A binder for this site on a Pontibacter lipid-binding hydrolase faced a mixed chemical surface. The site lay mostly along β-strands, with aromatic rings among acidic side chains, glutamines and an arginine. The problem was to cover the nonpolar parts without stripping water from polar groups and leaving them unpaired.

Target sequence: MKLKYTLLLTLFLSLGFLTSCDDDDEEEIAYTATYPISGDWSVTFSIETAPGQFEPLVEHTEVLIYNTAANVPTEVWIDDEGHFWDFKVRTPININNLTFGGENLENMSYNSQVTVTDGQVFLNAVEVNNIMRDSIYFRVSFSDDEEPFGTIYHVYGHRSTGFE

Starting binder, a nanobody: EVQLQESGGGLVQAGGSLRLSCAASGSIFSYFVMGWYRQAPGKQREVVAVIDILGEPYYVDSVKGRFTISRDNAKNTVYLQMNSLKPEDTAVYYCNVDYEFTVDDLEWGKGTLVTVSS

Predicted starting complex, target first:
Amino acid sequence: MKLKYTLLLTLFLSLGFLTSCDDDDEEEIAYTATYPISGDWSVTFSIETAPGQFEPLVEHTEVLIYNTAANVPTEVWIDDEGHFWDFKVRTPININNLTFGGENLENMSYNSQVTVTDGQVFLNAVEVNNIMRDSIYFRVSFSDDEEPFGTIYHVYGHRSTGFE
Amino acid sequence: EVQLQESGGGLVQAGGSLRLSCAASGSIFSYFVMGWYRQAPGKQREVVAVIDILGEPYYVDSVKGRFTISRDNAKNTVYLQMNSLKPEDTAVYYCNVDYEFTVDDLEWGKGTLVTVSS
Repeated sequence: MKLKYTLLLTLFLSLGFLTSCDDDDEEEIAYTATYPISGDWSVTFSIETAPGQFEPLVEHTEVLIYNTAANVPTEVWIDDEGHFWDFKVRTPININNLTFGGENLENMSYNSQVTVTDGQVFLNAVEVNNIMRDSIYFRVSFSDDEEPFGTIYHVYGHRSTGFE
Repeated sequence: EVQLQESGGGLVQAGGSLRLSCAASGSIFSYFVMGWYRQAPGKQREVVAVIDILGEPYYVDSVKGRFTISRDNAKNTVYLQMNSLKPEDTAVYYCNVDYEFTVDDLEWGKGTLVTVSS
């Protein structure tokens, strides 16, 4: 029936409960149970080479965080889409304080374990192109890493809006 | 472009205290790491203290227990409370910040001189 290209403008509404106090002109967006931890994140993977000194390994790459099929506020998928290590892990979250992490999580991409620690989302924490955006931080380590074993990778970035 | 402005240095007697502050300008309000560094005459610049975006601090052993680093992300500002100062703390103190992709382009500021007299 529809033959047209529909340019869907997906609006990011203000955080949390959709700013439900402002109802007339606002497009209603259905959030997953895992928002605002879920999202498409533009991040840098880095390594600490000396105390307080970090070197980027992969810059401006994407990490996807999204609800599991259960769509519950207690877990997400974290998926680097193969841009760094090729990991996808089911990760515990706390939606009330926007934290996430777990030890020895099963990697769904191949047989290995992934540890995510100190995961945190910060709302409206950075300005990118004159727009305030959420930022994200976590540490990650891999059971199949090489020497030196036990390397902690630091991941920091901001929410990508893409075309919305 | 990020610009760094250190302040709070001065001349102080041994055992005294100073509070340094550093405001970082620019469009990034939540730096990944913020830190304090110092350089005594004829020596290489060394890390003094760093604090990550979660507020977790690191201190070199020579200042642990005497110095306290803190950050105010809303103001892009890092602080160094320096207590029980010793003559060996005499140096020019610099701040710096690390964020996801521009660290290598940051130039050090002028710093703030701390002189601790006997």

Every structure and binding outcome here was a computational prediction, not a measurement. Residues were numbered sequentially along each chain, not by an antibody scheme.

At the start, the binder's CDR2 loop laid Ile53 and Leu54 against the target's Phe122 and Tyr137, while binder Asp52 formed a salt bridge with target Arg139. In CDR1, Ser30 hydrogen-bonded to target Ala125, and Phe32 rested on target Phe54, Tyr137 and Tyr156. Each trial was compared with the working design, the best one up to that point.

## Trial 1: position 102

With asparagine in place of Thr102 in CDR3, the binder scored about level with the starting design. Neither small polar side chain held a lasting contact with the target, so there was apparently little to gain or lose. Threonine stayed.

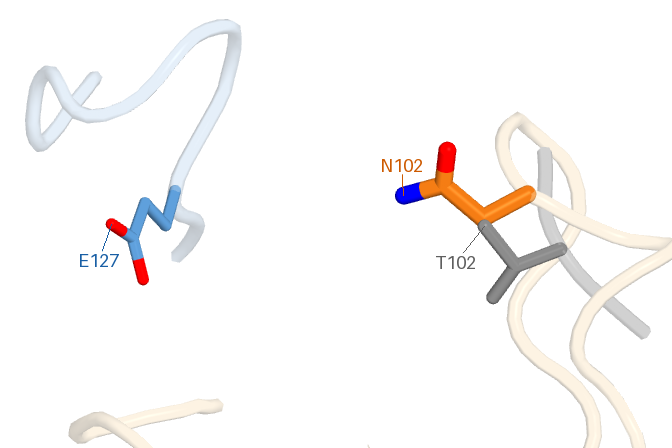
Asparagine (orange) in place of Thr102 (gray), with the old binder laid onto the new pose and target Glu127 in blue. In every panel, a dashed line is a polar contact in that particular model; the text follows the consensus of the predictions, so the two can differ.

## Trial 2: positions 53 and 54

Arginine in place of Ile53 and threonine in place of Leu54 brought a large predicted loss. These CDR2 positions had together covered target Phe122, Tyr137 and Tyr156, and the variant could not be placed reliably. A charged side chain and a small polar one probably made a poor cover for aromatic rings, though their effects could not be separated. Both were dropped.

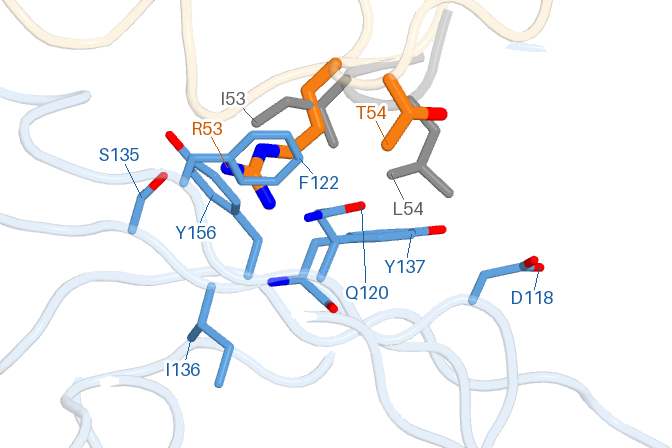
Arginine in place of Ile53 and threonine in place of Leu54, laid onto the earlier pose near target Phe122, Tyr137 and Tyr156.

## Trial 3: positions 53 and 58

A variant with phenylalanine in place of Ile53 and arginine in place of Tyr58 came out behind in the prediction. Ile53 had sat against the aromatic patch and Tyr58, also in CDR2, against target Pro51. No trustworthy pose showed what replaced those contacts. Phenylalanine may have been too bulky, or arginine a poorer partner for proline than a tyrosine ring. The starting design remained the working design.

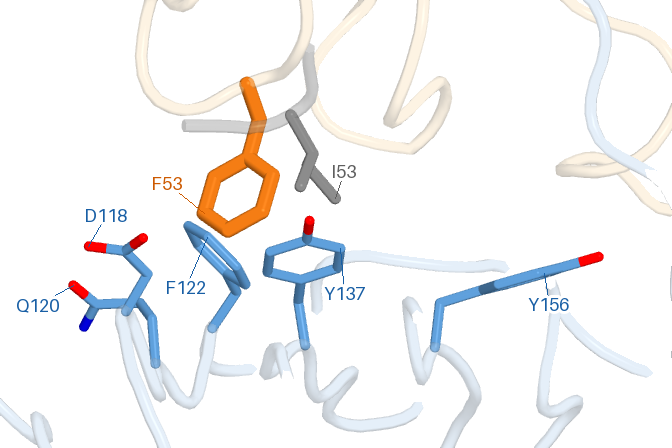
Phenylalanine in place of Ile53, with target Phe122, Tyr137 and Tyr156.

## Trial 4: positions 53 and 102

Leucine in place of Ile53, together with asparagine in place of Thr102, scored above the working design. Leu53 lay against target Tyr137 and Tyr156, though not Phe122 in this pose. Asn102 met target Pro56 and hydrogen-bonded to target Glu59. Its CDR3 neighbours engaged too: the Phe101 backbone bonded to target Ser46, while Val103 touched target Gln53 and paired backbones with target Phe54.

Asparagine alone had made little difference, so leucine appeared necessary for the gain, by itself or in combination. Moving the side-chain branch one carbon outward may have let the binder settle with CDR3 against the target. Both substitutions were carried forward.

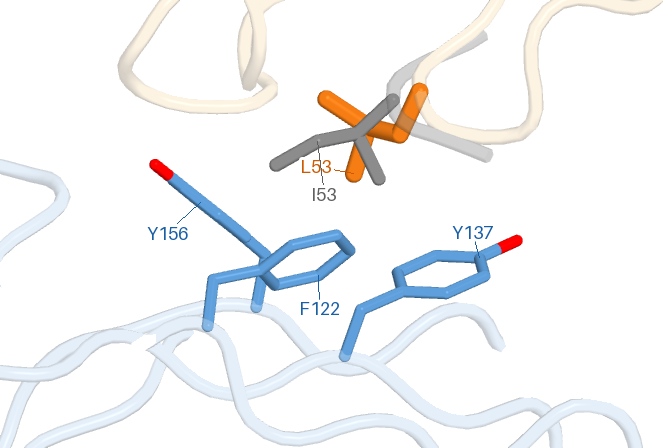
Leucine in place of Ile53, with target Phe122, Tyr137 and Tyr156.

## Trial 5: positions 100 and 106

Aspartate in place of Glu100 and isoleucine in place of Leu106, both in CDR3, made the design more likely to bind, by the model. Glu100 had only grazed target Thr44 and His60, and Asp100 was in similarly faint contact with target Tyr156. Ile106 brushed target Gly52, where leucine had held no lasting contact. Such marginal changes did not explain the gain, and neither substitution was tested alone. Both entered the working design.

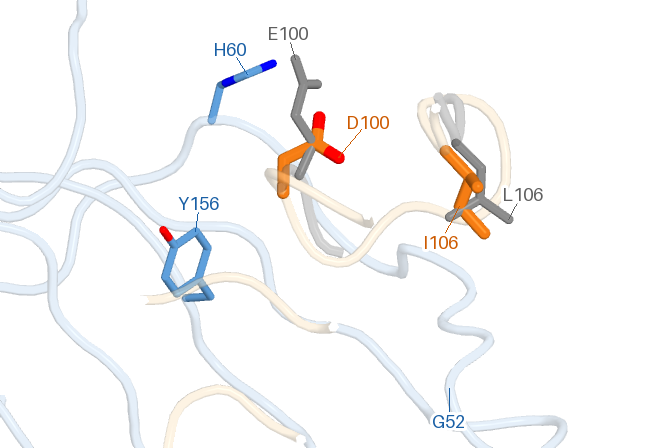
Aspartate in place of Glu100 and isoleucine in place of Leu106, with target Gly52, His60 and Tyr156.

## Trial 6: positions 54 and 103

With tyrosine in place of Leu54 and arginine in place of Val103, the binder scored far below the working design. Leu54 had fitted among target Asp118, Gln120, Phe122 and Tyr137, and Val103 had made the backbone bond to target Phe54. The model found no dependable arrangement for the variant. Either larger side chain might have crowded its position, and neither was kept.

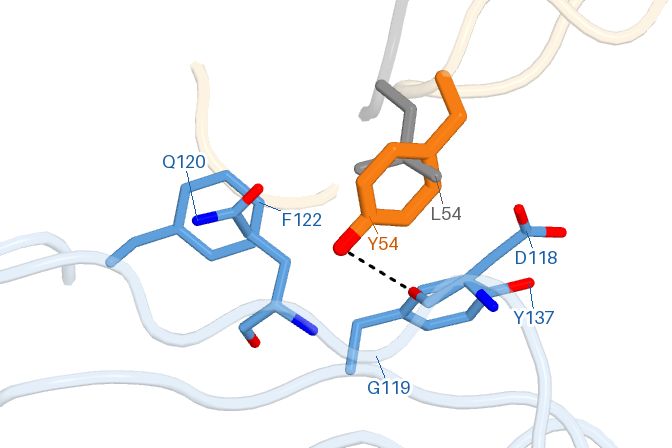
Tyrosine in place of Leu54, with target Asp118, Gln120, Phe122 and Tyr137.

## Trial 7: position 101

Isoleucine in place of Phe101 gave a large predicted loss. This CDR3 ring had nestled among target Phe54, Tyr137, His154 and Tyr156, with its backbone bonded to target Ser46. Without it, the binder's placement became uncertain. A shorter, β-branched side chain probably could not span that aromatic cluster. Phenylalanine was retained.

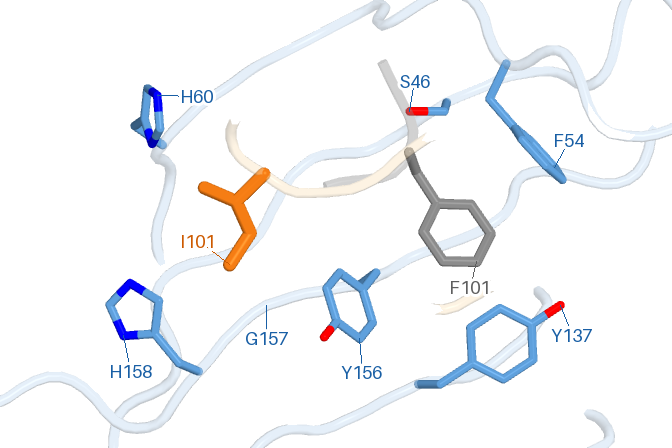
Isoleucine in place of Phe101, laid onto the earlier pose near target Ser46, Phe54, Tyr137 and Tyr156.

## Trial 8: positions 29 and 31

In CDR1, serine in place of Phe29 and leucine in place of Tyr31 came out behind in the prediction. Ser29 reached target Ala125, whereas Phe29 had lacked a regular partner, but Leu31 gave up the tyrosine's contacts with target Phe122 and Ala125. Target Tyr156 also exchanged binder Leu53 for binder Phe32. Losing the tyrosine ring was a plausible cause, although the pairing left that open. The working design stood.

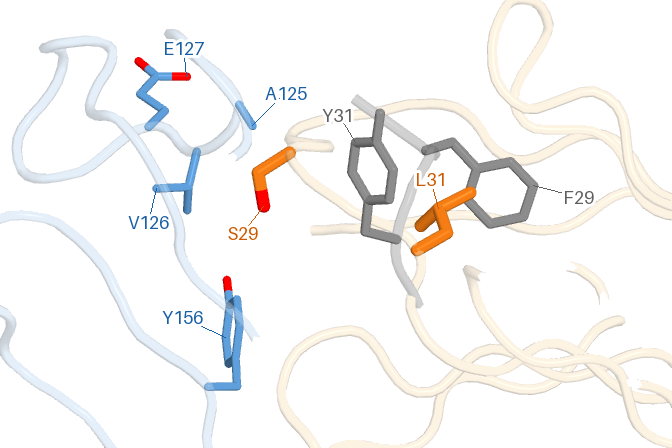
Serine in place of Phe29 and leucine in place of Tyr31, with the old binder laid onto the new pose near target Ala125, Glu127 and Tyr156.

## Trial 9: position 54

Glutamine in place of Leu54 left the design much less likely to bind, by the model. The new side chain still touched target Asp118 but lost target Gln120, Phe122 and Tyr137, and binder Leu53 came away from target Tyr156. This single substitution suggested that the position needed a nonpolar side chain, since an amide is costly to bury against rings without hydrogen-bond partners. Leucine stayed.

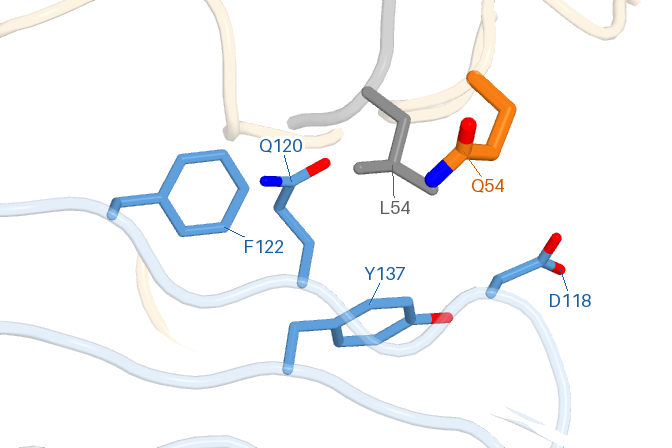
Glutamine in place of Leu54, with target Asp118, Gln120, Phe122 and Tyr137.

## Trial 10: position 55

Aspartate in place of Gly55 in CDR2 produced a predicted gain. Neither residue touched the target consistently, so the contacts offered no explanation. Aspartate may have restrained the loop or interacted at a distance with target Arg139, but both ideas were conjecture. Asp55 joined the working design.

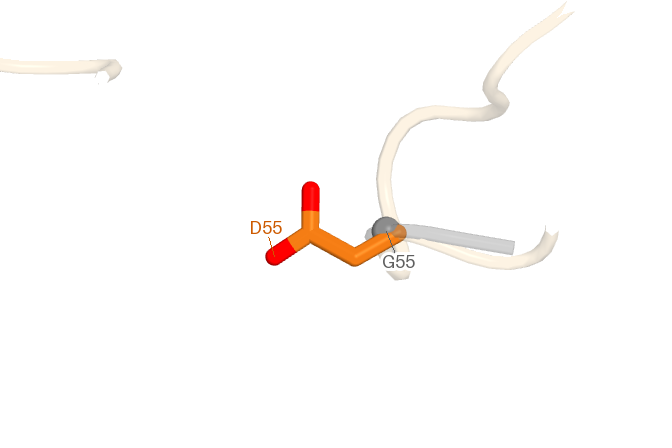
Aspartate in place of Gly55, with no target residue near enough to be drawn.

## Trial 11: position 103

Proline in place of Val103 scored below the working design. Pro103 rested on target Pro56, but the backbone hydrogen bond to target Phe54 disappeared, as did a bond from the binder's framework Tyr37 to the backbone of target Pro51. Proline lacks an amide hydrogen and restricts the chain, and either property could have disrupted the pairing. Valine was kept.

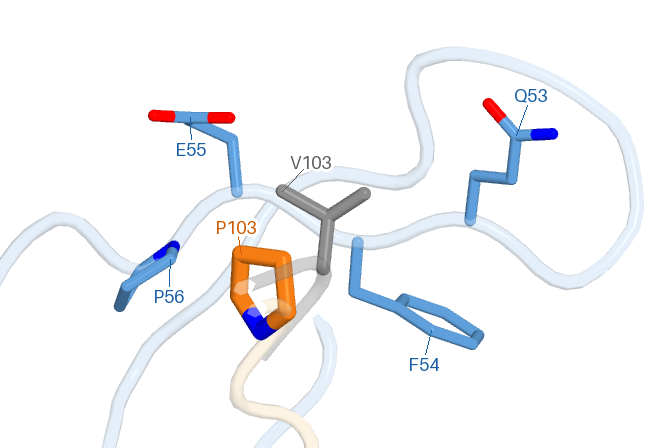
Proline in place of Val103, with target Gln53, Phe54, Glu55 and Pro56.

## Trial 12: positions 31 and 102

The combination of serine in place of Tyr31 and histidine in place of Asn102 fell far behind in the prediction. His102 preserved the contact with target Pro56, while Ser31 no longer reached target Phe122 or Ala125. Binder Phe32 gained contacts with the target's aromatic rings, but binder Leu54 left target Phe122, and the hydrogen bonds to target Pro51 and Ser46 were lost. The pattern again pointed toward Tyr31, though histidine could have contributed. Both substitutions were discarded.

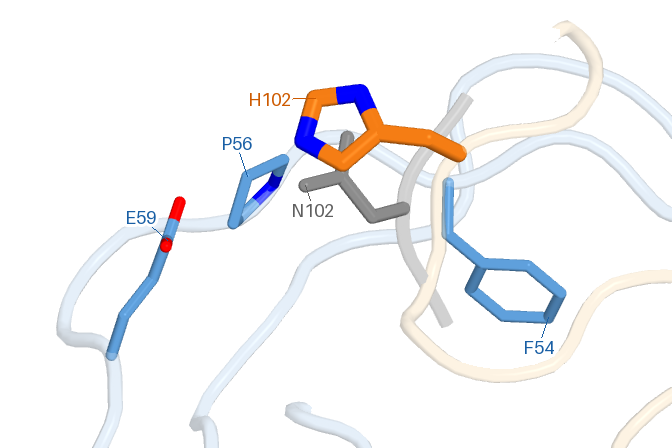
Histidine in place of Asn102, with target Phe54, Pro56 and Glu59.

## Trial 13: positions 31 and 101

Leucine in place of both Tyr31 and Phe101 led to a predicted loss. Leu31 again lost hold of the target. Leu101 kept the backbone bond to target Ser46 and lay against target Phe54, His154, Val155 and Tyr156, but missed Tyr137. Binder Phe32 picked up aromatic contacts, and binder Tyr37 lost its hydrogen bond.

The loss was smaller than with isoleucine at 101, hinting that leucine fitted better there, although the working design had since changed. Neither substitution was carried forward.

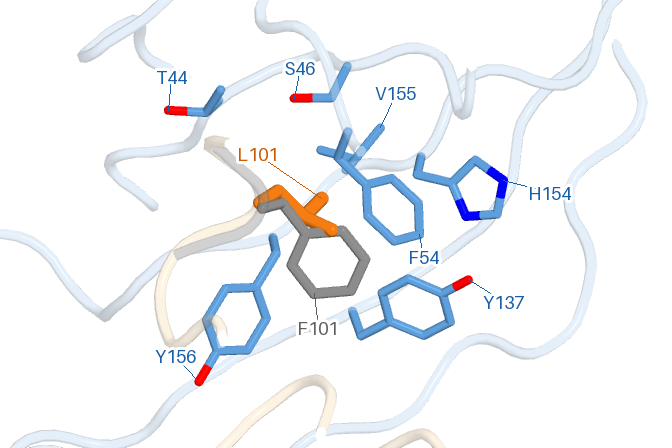
Leucine in place of Phe101, with target Ser46, Phe54, Tyr137, His154 and Tyr156.

## Trial 14: position 30

Histidine in place of Ser30 left the prediction essentially unchanged. Serine had sat against target Ala125 and shared a backbone hydrogen bond with it, whereas histidine only skimmed target Asn124 and Ala125. That CDR1 bond therefore seemed dispensable. The working design kept serine.

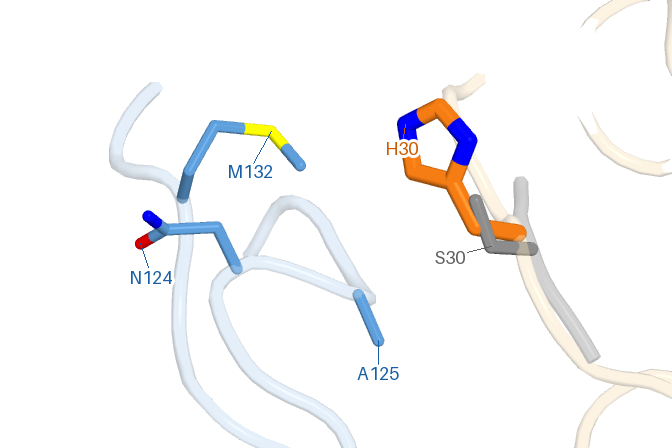
Histidine in place of Ser30, with target Asn124, Ala125 and Met132.

## Trial 15: positions 52 and 54

With glutamate in place of Asp52 and phenylalanine in place of Leu54, the design was less likely to bind, by the model. The longer acid kept the salt bridge to target Arg139 but approached the negative charge of target Glu48. The new ring touched target Asp118 and Tyr137 but missed Gln120 and Phe122. Binder Asp55 gained a salt bridge to target Arg139 while nearing target Asp118, and the binder's Ser30, Tyr31 and Leu53 each lost contacts. Charge repulsion, poorer packing or both could have been responsible, and the pair was dropped.

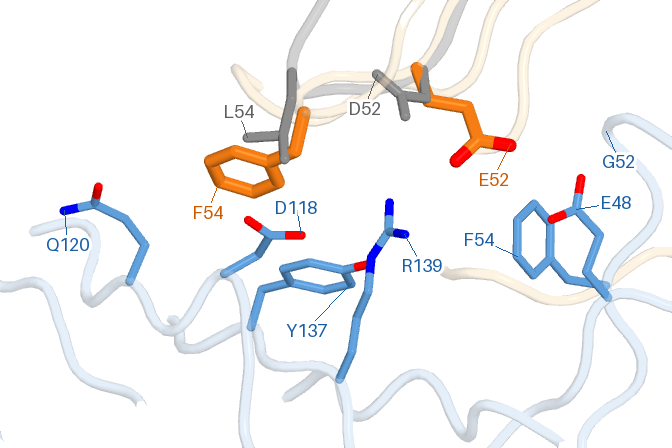
Glutamate in place of Asp52 and phenylalanine in place of Leu54, with the old binder laid onto the new pose near target Glu48, Asp118, Tyr137 and Arg139.

## The resulting design

The best design was the one from trial 10, carrying Leu53, Asp55, Asp100, Asn102 and Ile106. It scored far above the start in the prediction, and its interface was modelled with confidence.

Final sequence: EVQLQESGGGLVQAGGSLRLSCAASGSIFSYFVMGWYRQAPGKQREVVAVIDLLDEPYYVDSVKGRFTISRDNAKNTVYLQMNSLKPEDTAVYYCNVDYDFNVDDIEWGKGTLVTVSS

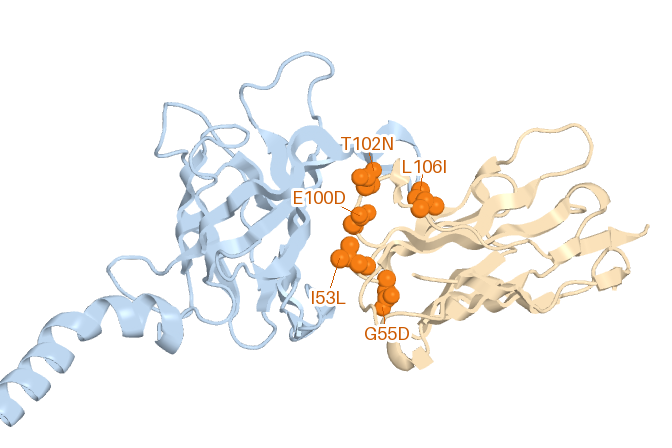
The whole final complex, with the target pale blue, the binder pale orange and side chains that differ from the start as orange spheres.

## What the predictions favored

The predictions favored well-fitted nonpolar cover for the target's aromatic rings. In CDR2, that meant leucines at 53 and 54, which together lay over target Phe122, Tyr137 and Tyr156. In CDR3, it meant phenylalanine at 101, among target Phe54, Tyr137, His154 and Tyr156. Tyrosine at binder position 31 also appeared useful, though it was never changed alone.

Polar contacts surrounded this core. Binder Asp52 paired with target Arg139, binder Tyr37 bonded to the backbone of target Pro51, and binder Val103 paired backbones with target Phe54. Asn102 arrived with Leu53 and rested on target Pro56. Asp55 and the Asp100 and Ile106 pair were favored for reasons the contacts did not reveal, while position 30 tolerated histidine.

The clearest things to avoid, by the model, were glutamine at 54, isoleucine at 101 and proline at 103. Paired substitutions also cautioned, less firmly, against charge at 53, aromatic bulk at 53 or 54, smaller side chains at 31 and a longer acid at 52.